User: What surface does this 63-residue minibinder cover on its target, a helix-turn-helix domain protein from Paenibacillus?

Target: MAIGQFGPALEEVLKRKGETRGAAGAAAHVDASLIGKIIKGTRKPSEEVMASTTTHYDDGQLYIAAAGEVTGGAFAPWLNNVDLHRASVLIKSIEEIKEVLAISGQAPISKTNEQIDESERQQIKRLLMETVEAITALTHLAAVLCKEYSFSWLATWKEHRSMLKAKKYMK

Starting binder: MTKDEWLDSPDGQRFAEAALDYYVNAEPTGDPRAFGDYVAANYPGEDPEYMARAYDFWLRHRR

Here is the predicted structure of the unmutated complex.
Amino acid sequence: MAIGQFGPALEEVLKRKGETRGAAGAAAHVDASLIGKIIKGTRKPSEEVMASTTTHYDDGQLYIAAAGEVTGGAFAPWLNNVDLHRASVLIKSIEEIKEVLAISGQAPISKTNEQIDESERQQIKRLLMETVEAITALTHLAAVLCKEYSFSWLATWKEHRSMLKAKKYMK
Amino acid sequence: MTKDEWLDSPDGQRFAEAALDYYVNAEPTGDPRAFGDYVAANYPGEDPEYMARAYDFWLRHRR
């Protein structure tokens, strides 16, 4: 398995917070040497280690990396080679939203899968790909806003779930 | 000065404000002159030539 994003994300969180590998080990009930191996990518983080460190540090980048690790990459990945300044991420998110809007009128969503032809399938695929690009950008914006303005990632999502239940979108 | 340090400076913050407005309310392109024209029309206290150069710099570094 290629080296995942969790180790680098944990290293970045520790640097930002001025925390030691020993502190991370204490939070996860493992020693500092295992944390070091996870950071280097020579050991795969267990689900228990990921759960305890994400809960302890409450950092969007770390949560996103853990989700990618657990799902085998079937989640919005953390982008490690892009402009992550809060202004740049917000503008990128706006750009991606506009791209979804611009192509939405071409998507033949009134038709079923059995009713579309190959050209229409390609149009739906374009909408799908732009949608995941927008999700990726917006996921980064949420993480950056939490980091820059001291919002809890976990509390934000808990509040969101509570509102969805109140609106009856979830049971 | 890095792009991030510049964006946190007063000049960079004024740039970011105008660029956000441009991306929300206009049809942004990669042409720095078009952004400069937008600034000239909508931000009379700002220097359009500076803003066009700032846009070009930011685009090169934003990946």
């Amino acid at each position: 398995m290629a080296i995942g994003q969790f180790g680098p994300a944990l290293e970045e969180v520790l640097k930002r917070k001025g925390e030691t590998r020993g502190a991370a080990g204490a939070a996860a009930h493992v020693d500092a040497s295992l944390i070091g191996k996870i950071i280097k990518g020579t050991r795969k983080p267990s689900e228990e280690v990921m759960a305890s460190t994400t809960t302890h540090y409450d950092d969007g980048q770390l949560y996103i990396a853990a989700a990618g690790e657990v799902t085998g990459g079937a989640f919005a990945p953390w982008l490690n080679n892009v402009d992550l300044h809060r202004a740049s991420v917000l503008i990128k998110s706006i750009e991606e939203i506009k791209e979804v809007l611009a192509i939405s009128g071409q998507a033949p969503i009134s038709k079923t899968n059995e009713q579309i032809d190959e050209s229409e399938r390609q149009q739906i695929k374009r909408l799908l790909m732009e949608t995941v690009e927008a999700i990726t950008a917006l996921t980064h914006l949420a993480a950056v806003l939490c980091k820059e303005y001291s919002f809890s990632w976990l509390a934000t999502w808990k509040e969101h779930r509570s509102m969805l239940k109140a609106k009856k979108y979830m049971k | 000065m890095t792009k991030d340090e510049w964006l946190d400076s007063p000049d960079g913050q004024r740039f970011a404000e105008a660029a956000l407005d441009y991306y929300v309310n206009a049809e942004p392109t990669g042409d720095p002159r078009a952004f400069g024209d937008y600034v000239a029309a909508n931000y009379p206290g700002e220097d359009p030539e500076y803003m066009a150069r700032a846009y070009d710099f930011w685009l090169r570094h934003r990946r």

Advisor: It covers a target loop, Asn81 to His85, and the helix that follows, where hydrophobic Leu90, Ile91 and Ile94 lie among charged residues such as Arg86, Glu95 and Lys98. All structures and binding effects here are computed predictions, not laboratory measurements.

User: Binder Tyr23, in helix 2, rests against target Ile91 and Glu95, and its backbone hydrogen-bonds to Lys98. Is Y23F a help, a hindrance or neither?

Advisor: Neither, by prediction. Phenylalanine keeps those contacts, so the hydroxyl seems dispensable. The starting sequence remains the working design.

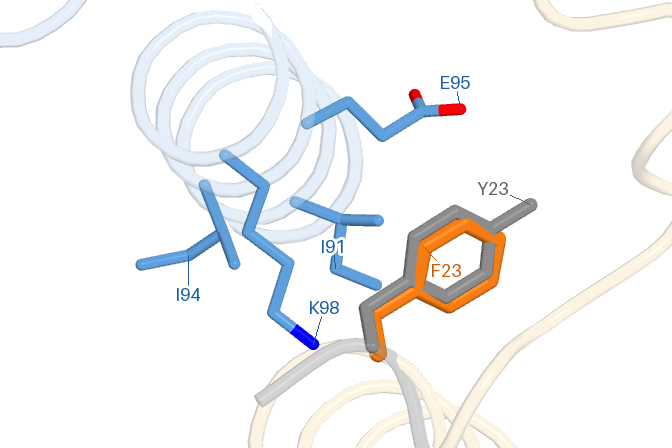
Y23F near target Ile91, Ile94, Glu95 and Lys98, with the old side chain gray, the new one orange and target residues blue. Each close-up shows one of several predicted models, with close polar atoms joined by dashes; the discussion ignores those that don't recur across predictions.

User: In binder helix 1, Asp4 lies against target His85, near the like-charged Asp83, while Asp8 hydrogen-bonds to His85 and forms a salt bridge with Arg86. Could D4W+D8F give a tighter hold?

Advisor: No, the predicted hold is far looser, and the mutant has no reliable placement on the target. Bulky aromatics probably suit this polar patch poorly, and phenylalanine cannot replace Asp8's bonds, though either mutation could be responsible.

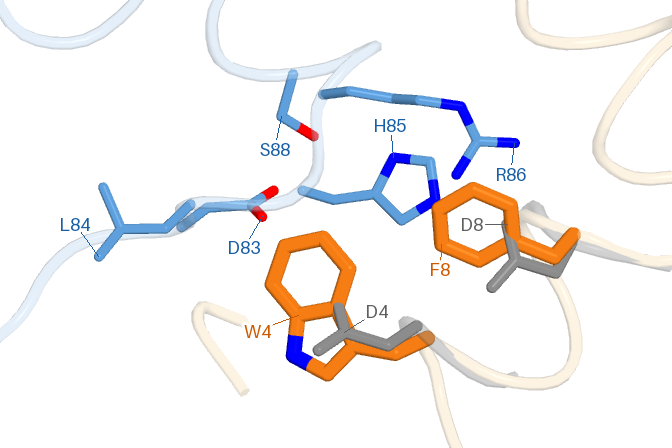
D4W+D8F laid onto the earlier design's pose, beside target Asp83, His85 and Arg86.

User: Binder Asn25, in helix 2, grazes target Lys98. Arg62, in the tail, contacts Asp83 through packing and a backbone hydrogen bond, sits near positive Lys92 and pairs with Glu95. After N25W+R62K, does the binder attach better?

Advisor: No, about as before in the model. Trp25 also just grazes Lys98. Lys62 gives up the Asp83 contacts but keeps the Glu95 salt bridge, which may be what counts. Neither mutation is kept.

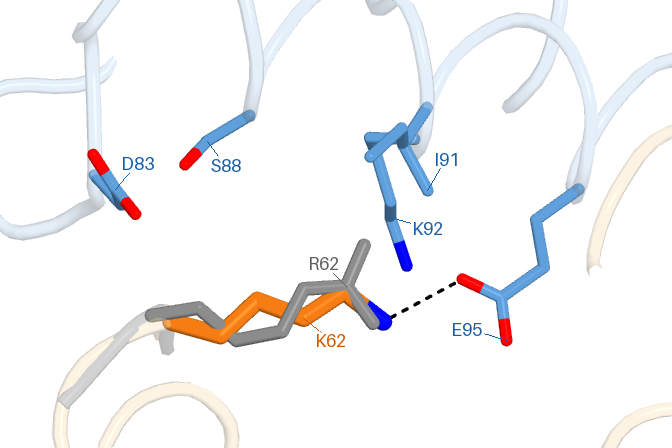
R62K near target Asp83, Lys92 and Glu95.

User: Binder Lys3, in helix 1, packs against target Asp83 and forms a salt bridge with it, while the terminal Arg63 hydrogen-bonds to Asn81. Would dropping K3L+R63K from the panel mean missing a better binder?

Advisor: Yes, it is predicted to bind better and becomes the working design. Leu3 only brushes Asp83, while Lys63 keeps the Asn81 bond, settles against Val82 and makes a backbone hydrogen bond to Asp83. Binder Trp58 loses its hydrogen bond to target Ser88, and Arg62 its packing against Asp83. A better-seated tail may outweigh these losses, but the credit belongs to the pair.

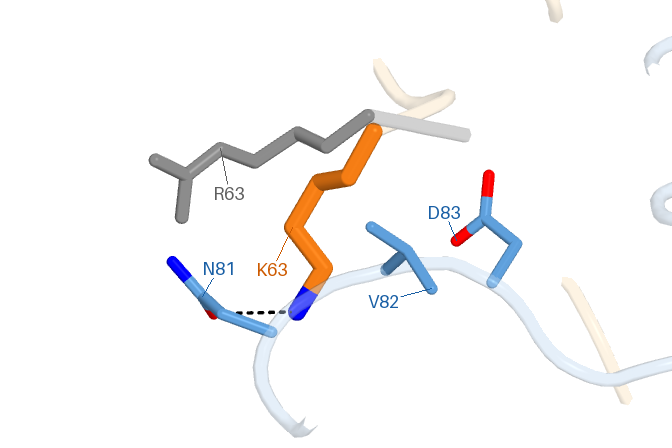
R63K beside target Asn81, Val82 and Asp83.

User: Binder Trp58, in helix 4, now just leans on target Ile91. Does W58F make the binder stick better?

Advisor: Yes, it improves predicted binding and joins the working design. Phe58 still meets Ile91, although binder Lys63 loses its bond to target Asn81. The contacts don't explain the gain; perhaps a smaller, wholly nonpolar ring fits better once the Ser88 bond is gone.

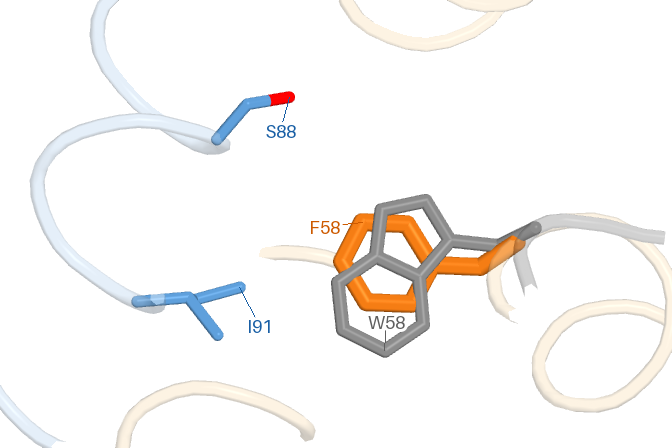
W58F beside target Ser88 and Ile91.

User: Binder Ala16, in helix 2, scarcely reaches target Ala87, and Lys63 contacts Val82 and Asp83. Is binding impaired by A16F+K63R?

Advisor: Yes, severely, in the prediction. Phe16 reaches Ala87, Leu90 and Ile91, but Arg63 keeps only the Val82 contact, and binder Val24 comes off target Ile94. The added ring may displace helix 2, or the lost Asp83 backbone bond may be the cost.

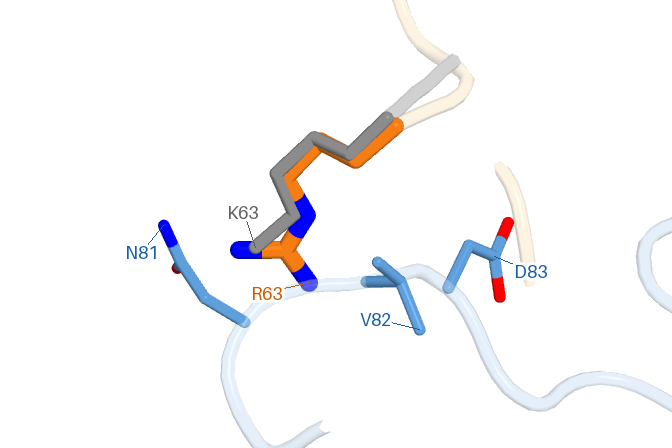
K63R beside target Asn81, Val82 and Asp83.

User: Binder Leu7, in helix 1, lies against target His85, and Tyr23 still touches Ile91, Glu95 and Lys98. What is the verdict on L7F+Y23V?

Advisor: A large predicted hindrance. Phe7 touches His85 and Ala87. Val23 keeps Ile91 and the Lys98 backbone bond, but trades Glu95 for Ile94. Valine may be too short to stand in for a ring, though crowding by Phe7 is also possible.

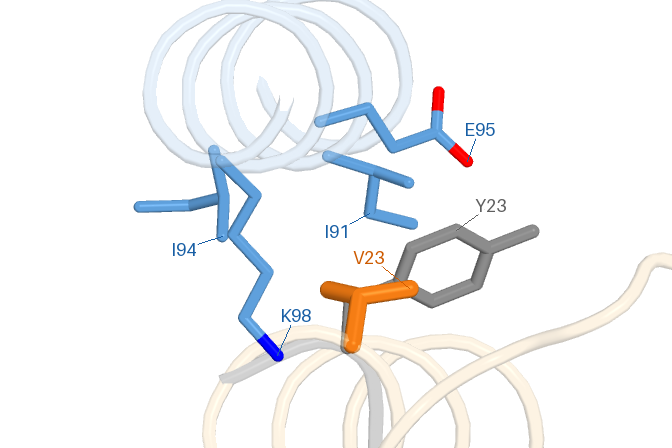
Y23V near target Ile91, Ile94, Glu95 and Lys98.

User: Binder Leu20, in helix 2, currently rests on target Leu90, while Ala54, in helix 4, has no stable contact. Could L20I+A54G tighten the hold?

Advisor: Yes, the modelled hold is tighter, and both mutations enter the working design. Ile20 meets Leu90 and Ile91, so its branching may suit this hydrophobic patch. Gly54 makes no lasting contact, but an indirect contribution cannot be excluded.

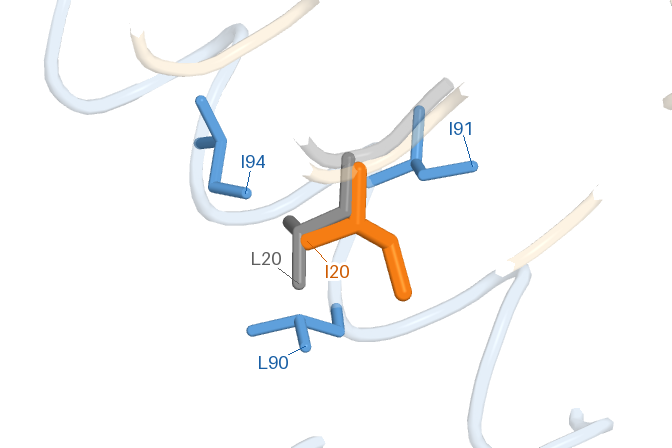
L20I against target Leu90, Ile91 and Ile94.

User: Binder Leu3 only skims target Asp83 and Ser88. After L3D, does the binder attach better?

Advisor: No, it is predicted to attach far less well. Asp3 puts a negative charge beside Asp83, and binder Lys63 loses its backbone bond to that residue while gaining contact with target Asn81. Repulsion probably unsettles this loop contact.

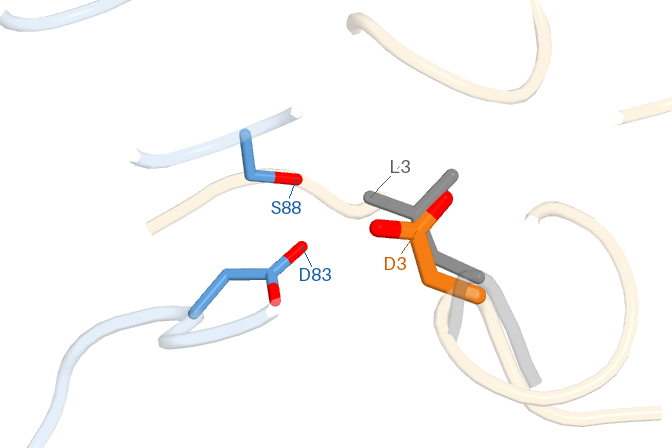
L3D near target Asp83 and Ser88.

User: L3K+K63R restores the starting residues where Leu3 skims target Asp83 and Ser88, and Lys63 holds Val82 and Asp83. Would leaving it out mean missing a better binder?

Advisor: No, predicted binding declines sharply. Lys3 regains the Asp83 salt bridge and binder Phe58 picks up target Ser88, but Arg63 touches only Asn81. The salt bridge apparently cannot make up for the tail's lost grip, although the mutations are again inseparable.

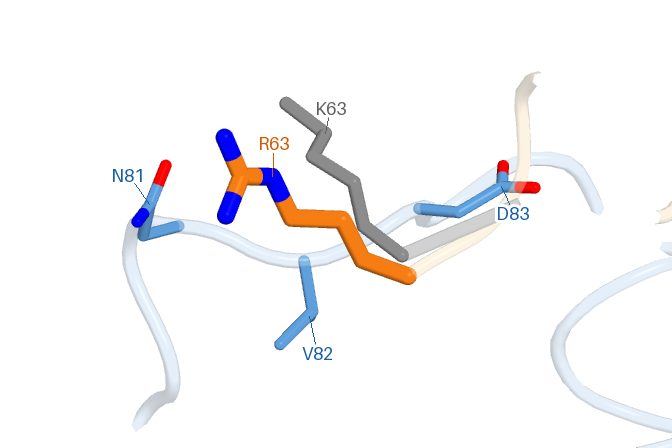
K63R near target Asn81, Val82 and Asp83.

User: Binder Arg62 forms a salt bridge with target Glu95. Does R62L make the binder stick better?

Advisor: No, it makes predicted binding much worse. Leu62 merely brushes Asp83 and Ser88. Binder Tyr23 also loses target Glu95, and Lys63 its Asp83 backbone bond. The charge pair seems to steady neighboring contacts too.

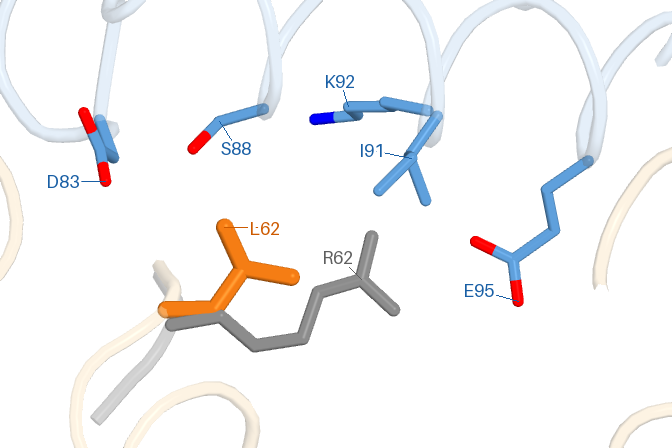
R62L near target Asp83, Ser88 and Glu95.

User: Binder Gly30 sits in a loop without steady target contact, and Tyr23 meets target Ile91, Glu95 and Lys98. Is binding impaired by Y23F+G30K?

Advisor: No, it is preserved in the model. Phe23 makes the same contacts and Lys30 finds no stable partner, which probably explains the lack of change. The working design stays as it is.

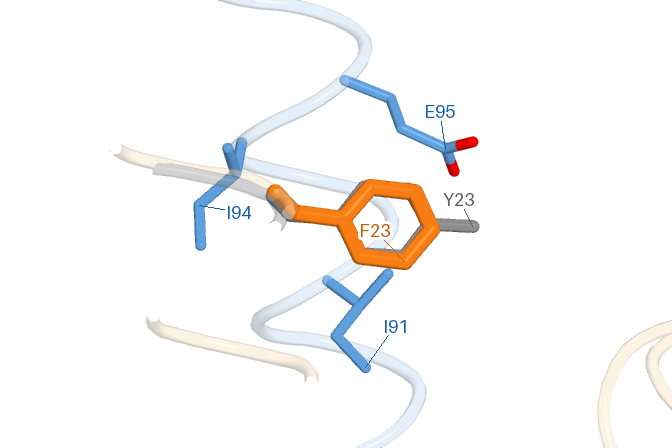
Y23F beside target Ile91, Ile94 and Glu95.

User: And Y23F alone in this working design, with those same tyrosine contacts at stake: help, hindrance or neither?

Advisor: Neither, the prediction says, so tyrosine stays. The contacts all persist, again suggesting that the hydroxyl adds little.

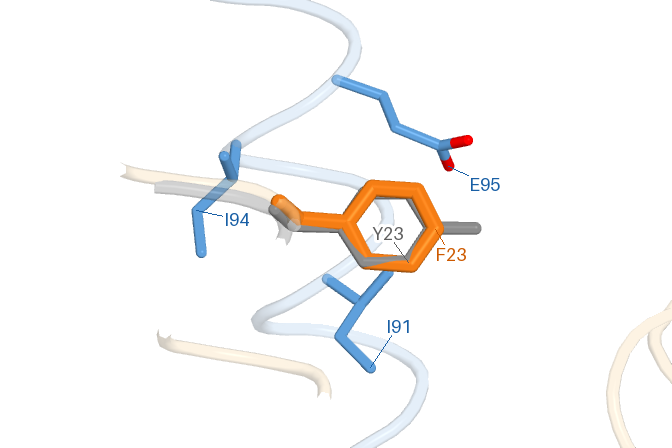
Y23F with target Ile91, Ile94 and Glu95.

User: Binder Leu7 still rests on target His85. Could L7I give a tighter hold?

Advisor: No, the computed hold is looser. Ile7 still touches His85, binder Asp8 now packs against it too, and binder Lys63 regains its bond to target Asn81. These contacts don't account for the decline; leucine's shape may simply fit this helical position better.

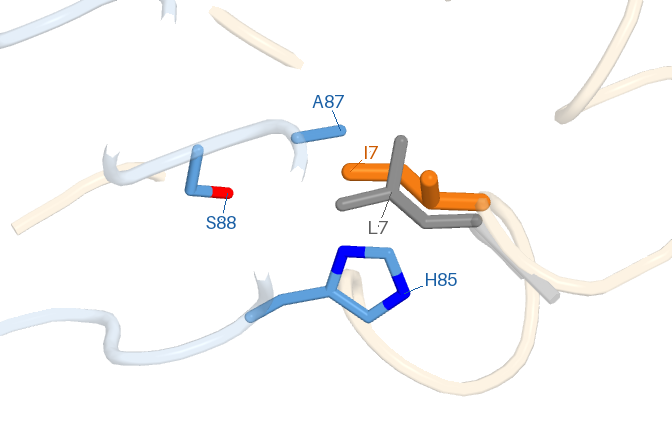
L7I near target His85, Ala87 and Ser88.

User: Binder Ile20 covers target Leu90 and Ile91, next to Tyr23 on Ile91, Glu95 and Lys98. After I20V+Y23N, does the binder attach better?

Advisor: No, much less well, by prediction. Val20 keeps its partners, but Asn23 retains only the Lys98 backbone bond. Binder Phe58 gains target Ser88, while Lys63 loses its Asp83 bond. Smaller side chains probably leave the hydrophobic patch poorly covered, though their separate effects are unknown.

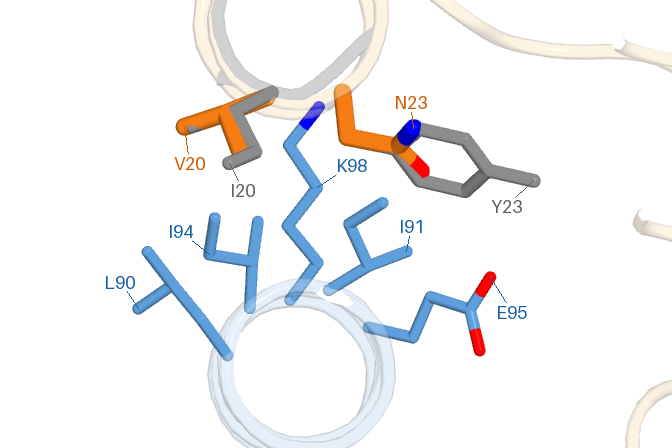
I20V+Y23N facing target Leu90, Ile91, Ile94, Glu95 and Lys98.

User: Binder Ala16 is just within reach of target Ala87, and Arg62 pairs with Glu95. Would dropping A16D+R62K mean missing a better binder?

Advisor: No, predicted binding falls steeply. Asp16 presses against Ala87, Lys62 hardly reaches Glu95, and binder Lys63 shifts from its bond with target Asp83 to Asn81. Lys62 is tolerated in the earlier mutant where it keeps the salt bridge, so a charge against nonpolar Ala87 is a plausible culprit, but the backgrounds differ.

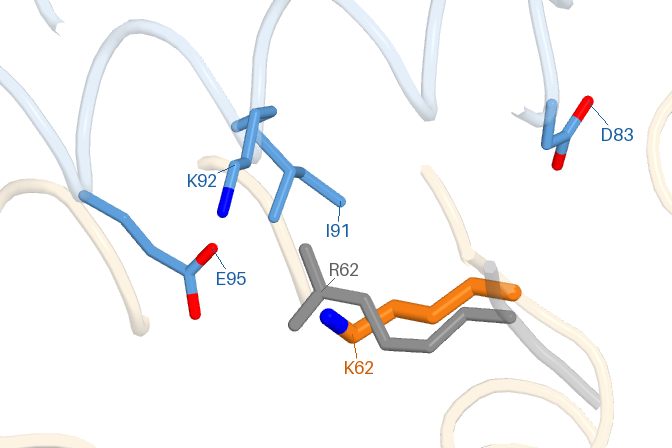
R62K near target Asp83, Ile91, Lys92 and Glu95.

User: Which design is best overall?

Advisor: The one carrying K3L+L20I+A54G+W58F+R63K. It is predicted to bind far better than the start, with a confidently modelled interface.

Final binder: MTLDEWLDSPDGQRFAEAAIDYYVNAEPTGDPRAFGDYVAANYPGEDPEYMARGYDFFLRHRK

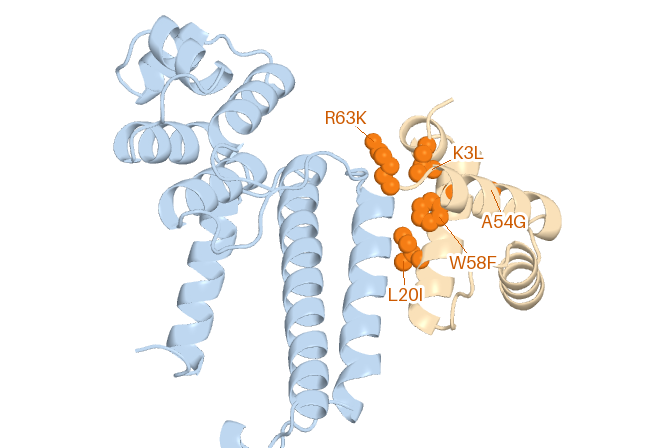
The whole final complex, with the target pale blue, the binder pale orange and side chains that differ from the start as orange spheres.

User: What does this target want from a binder?

Advisor: The predictions favor nonpolar cover for target Leu90, Ile91 and Ile94, supplied by binder Ile20, Val24, Phe58 and an aromatic ring at 23, either tyrosine or phenylalanine. The backbone of binder residues 23, 24 and 26 hydrogen-bonds to target Lys98.

Around that patch, they favor binder Leu7 on target His85, Asp8 bonding to His85 and Arg86, and a positive residue at 62 that reaches Glu95, most reliably arginine. Binder Leu3 and Lys63 are favored as a pair, with the tail resting on target Val82 and bonded through its backbone to Asp83.

They disfavor aspartate at binder position 3, isoleucine at 7 and leucine at 62. With less certainty, since these come only in paired mutations, they also disfavor aromatics at 4, 7 and 8, a bulky or acidic residue at 16, small side chains at 23 and arginine at 63.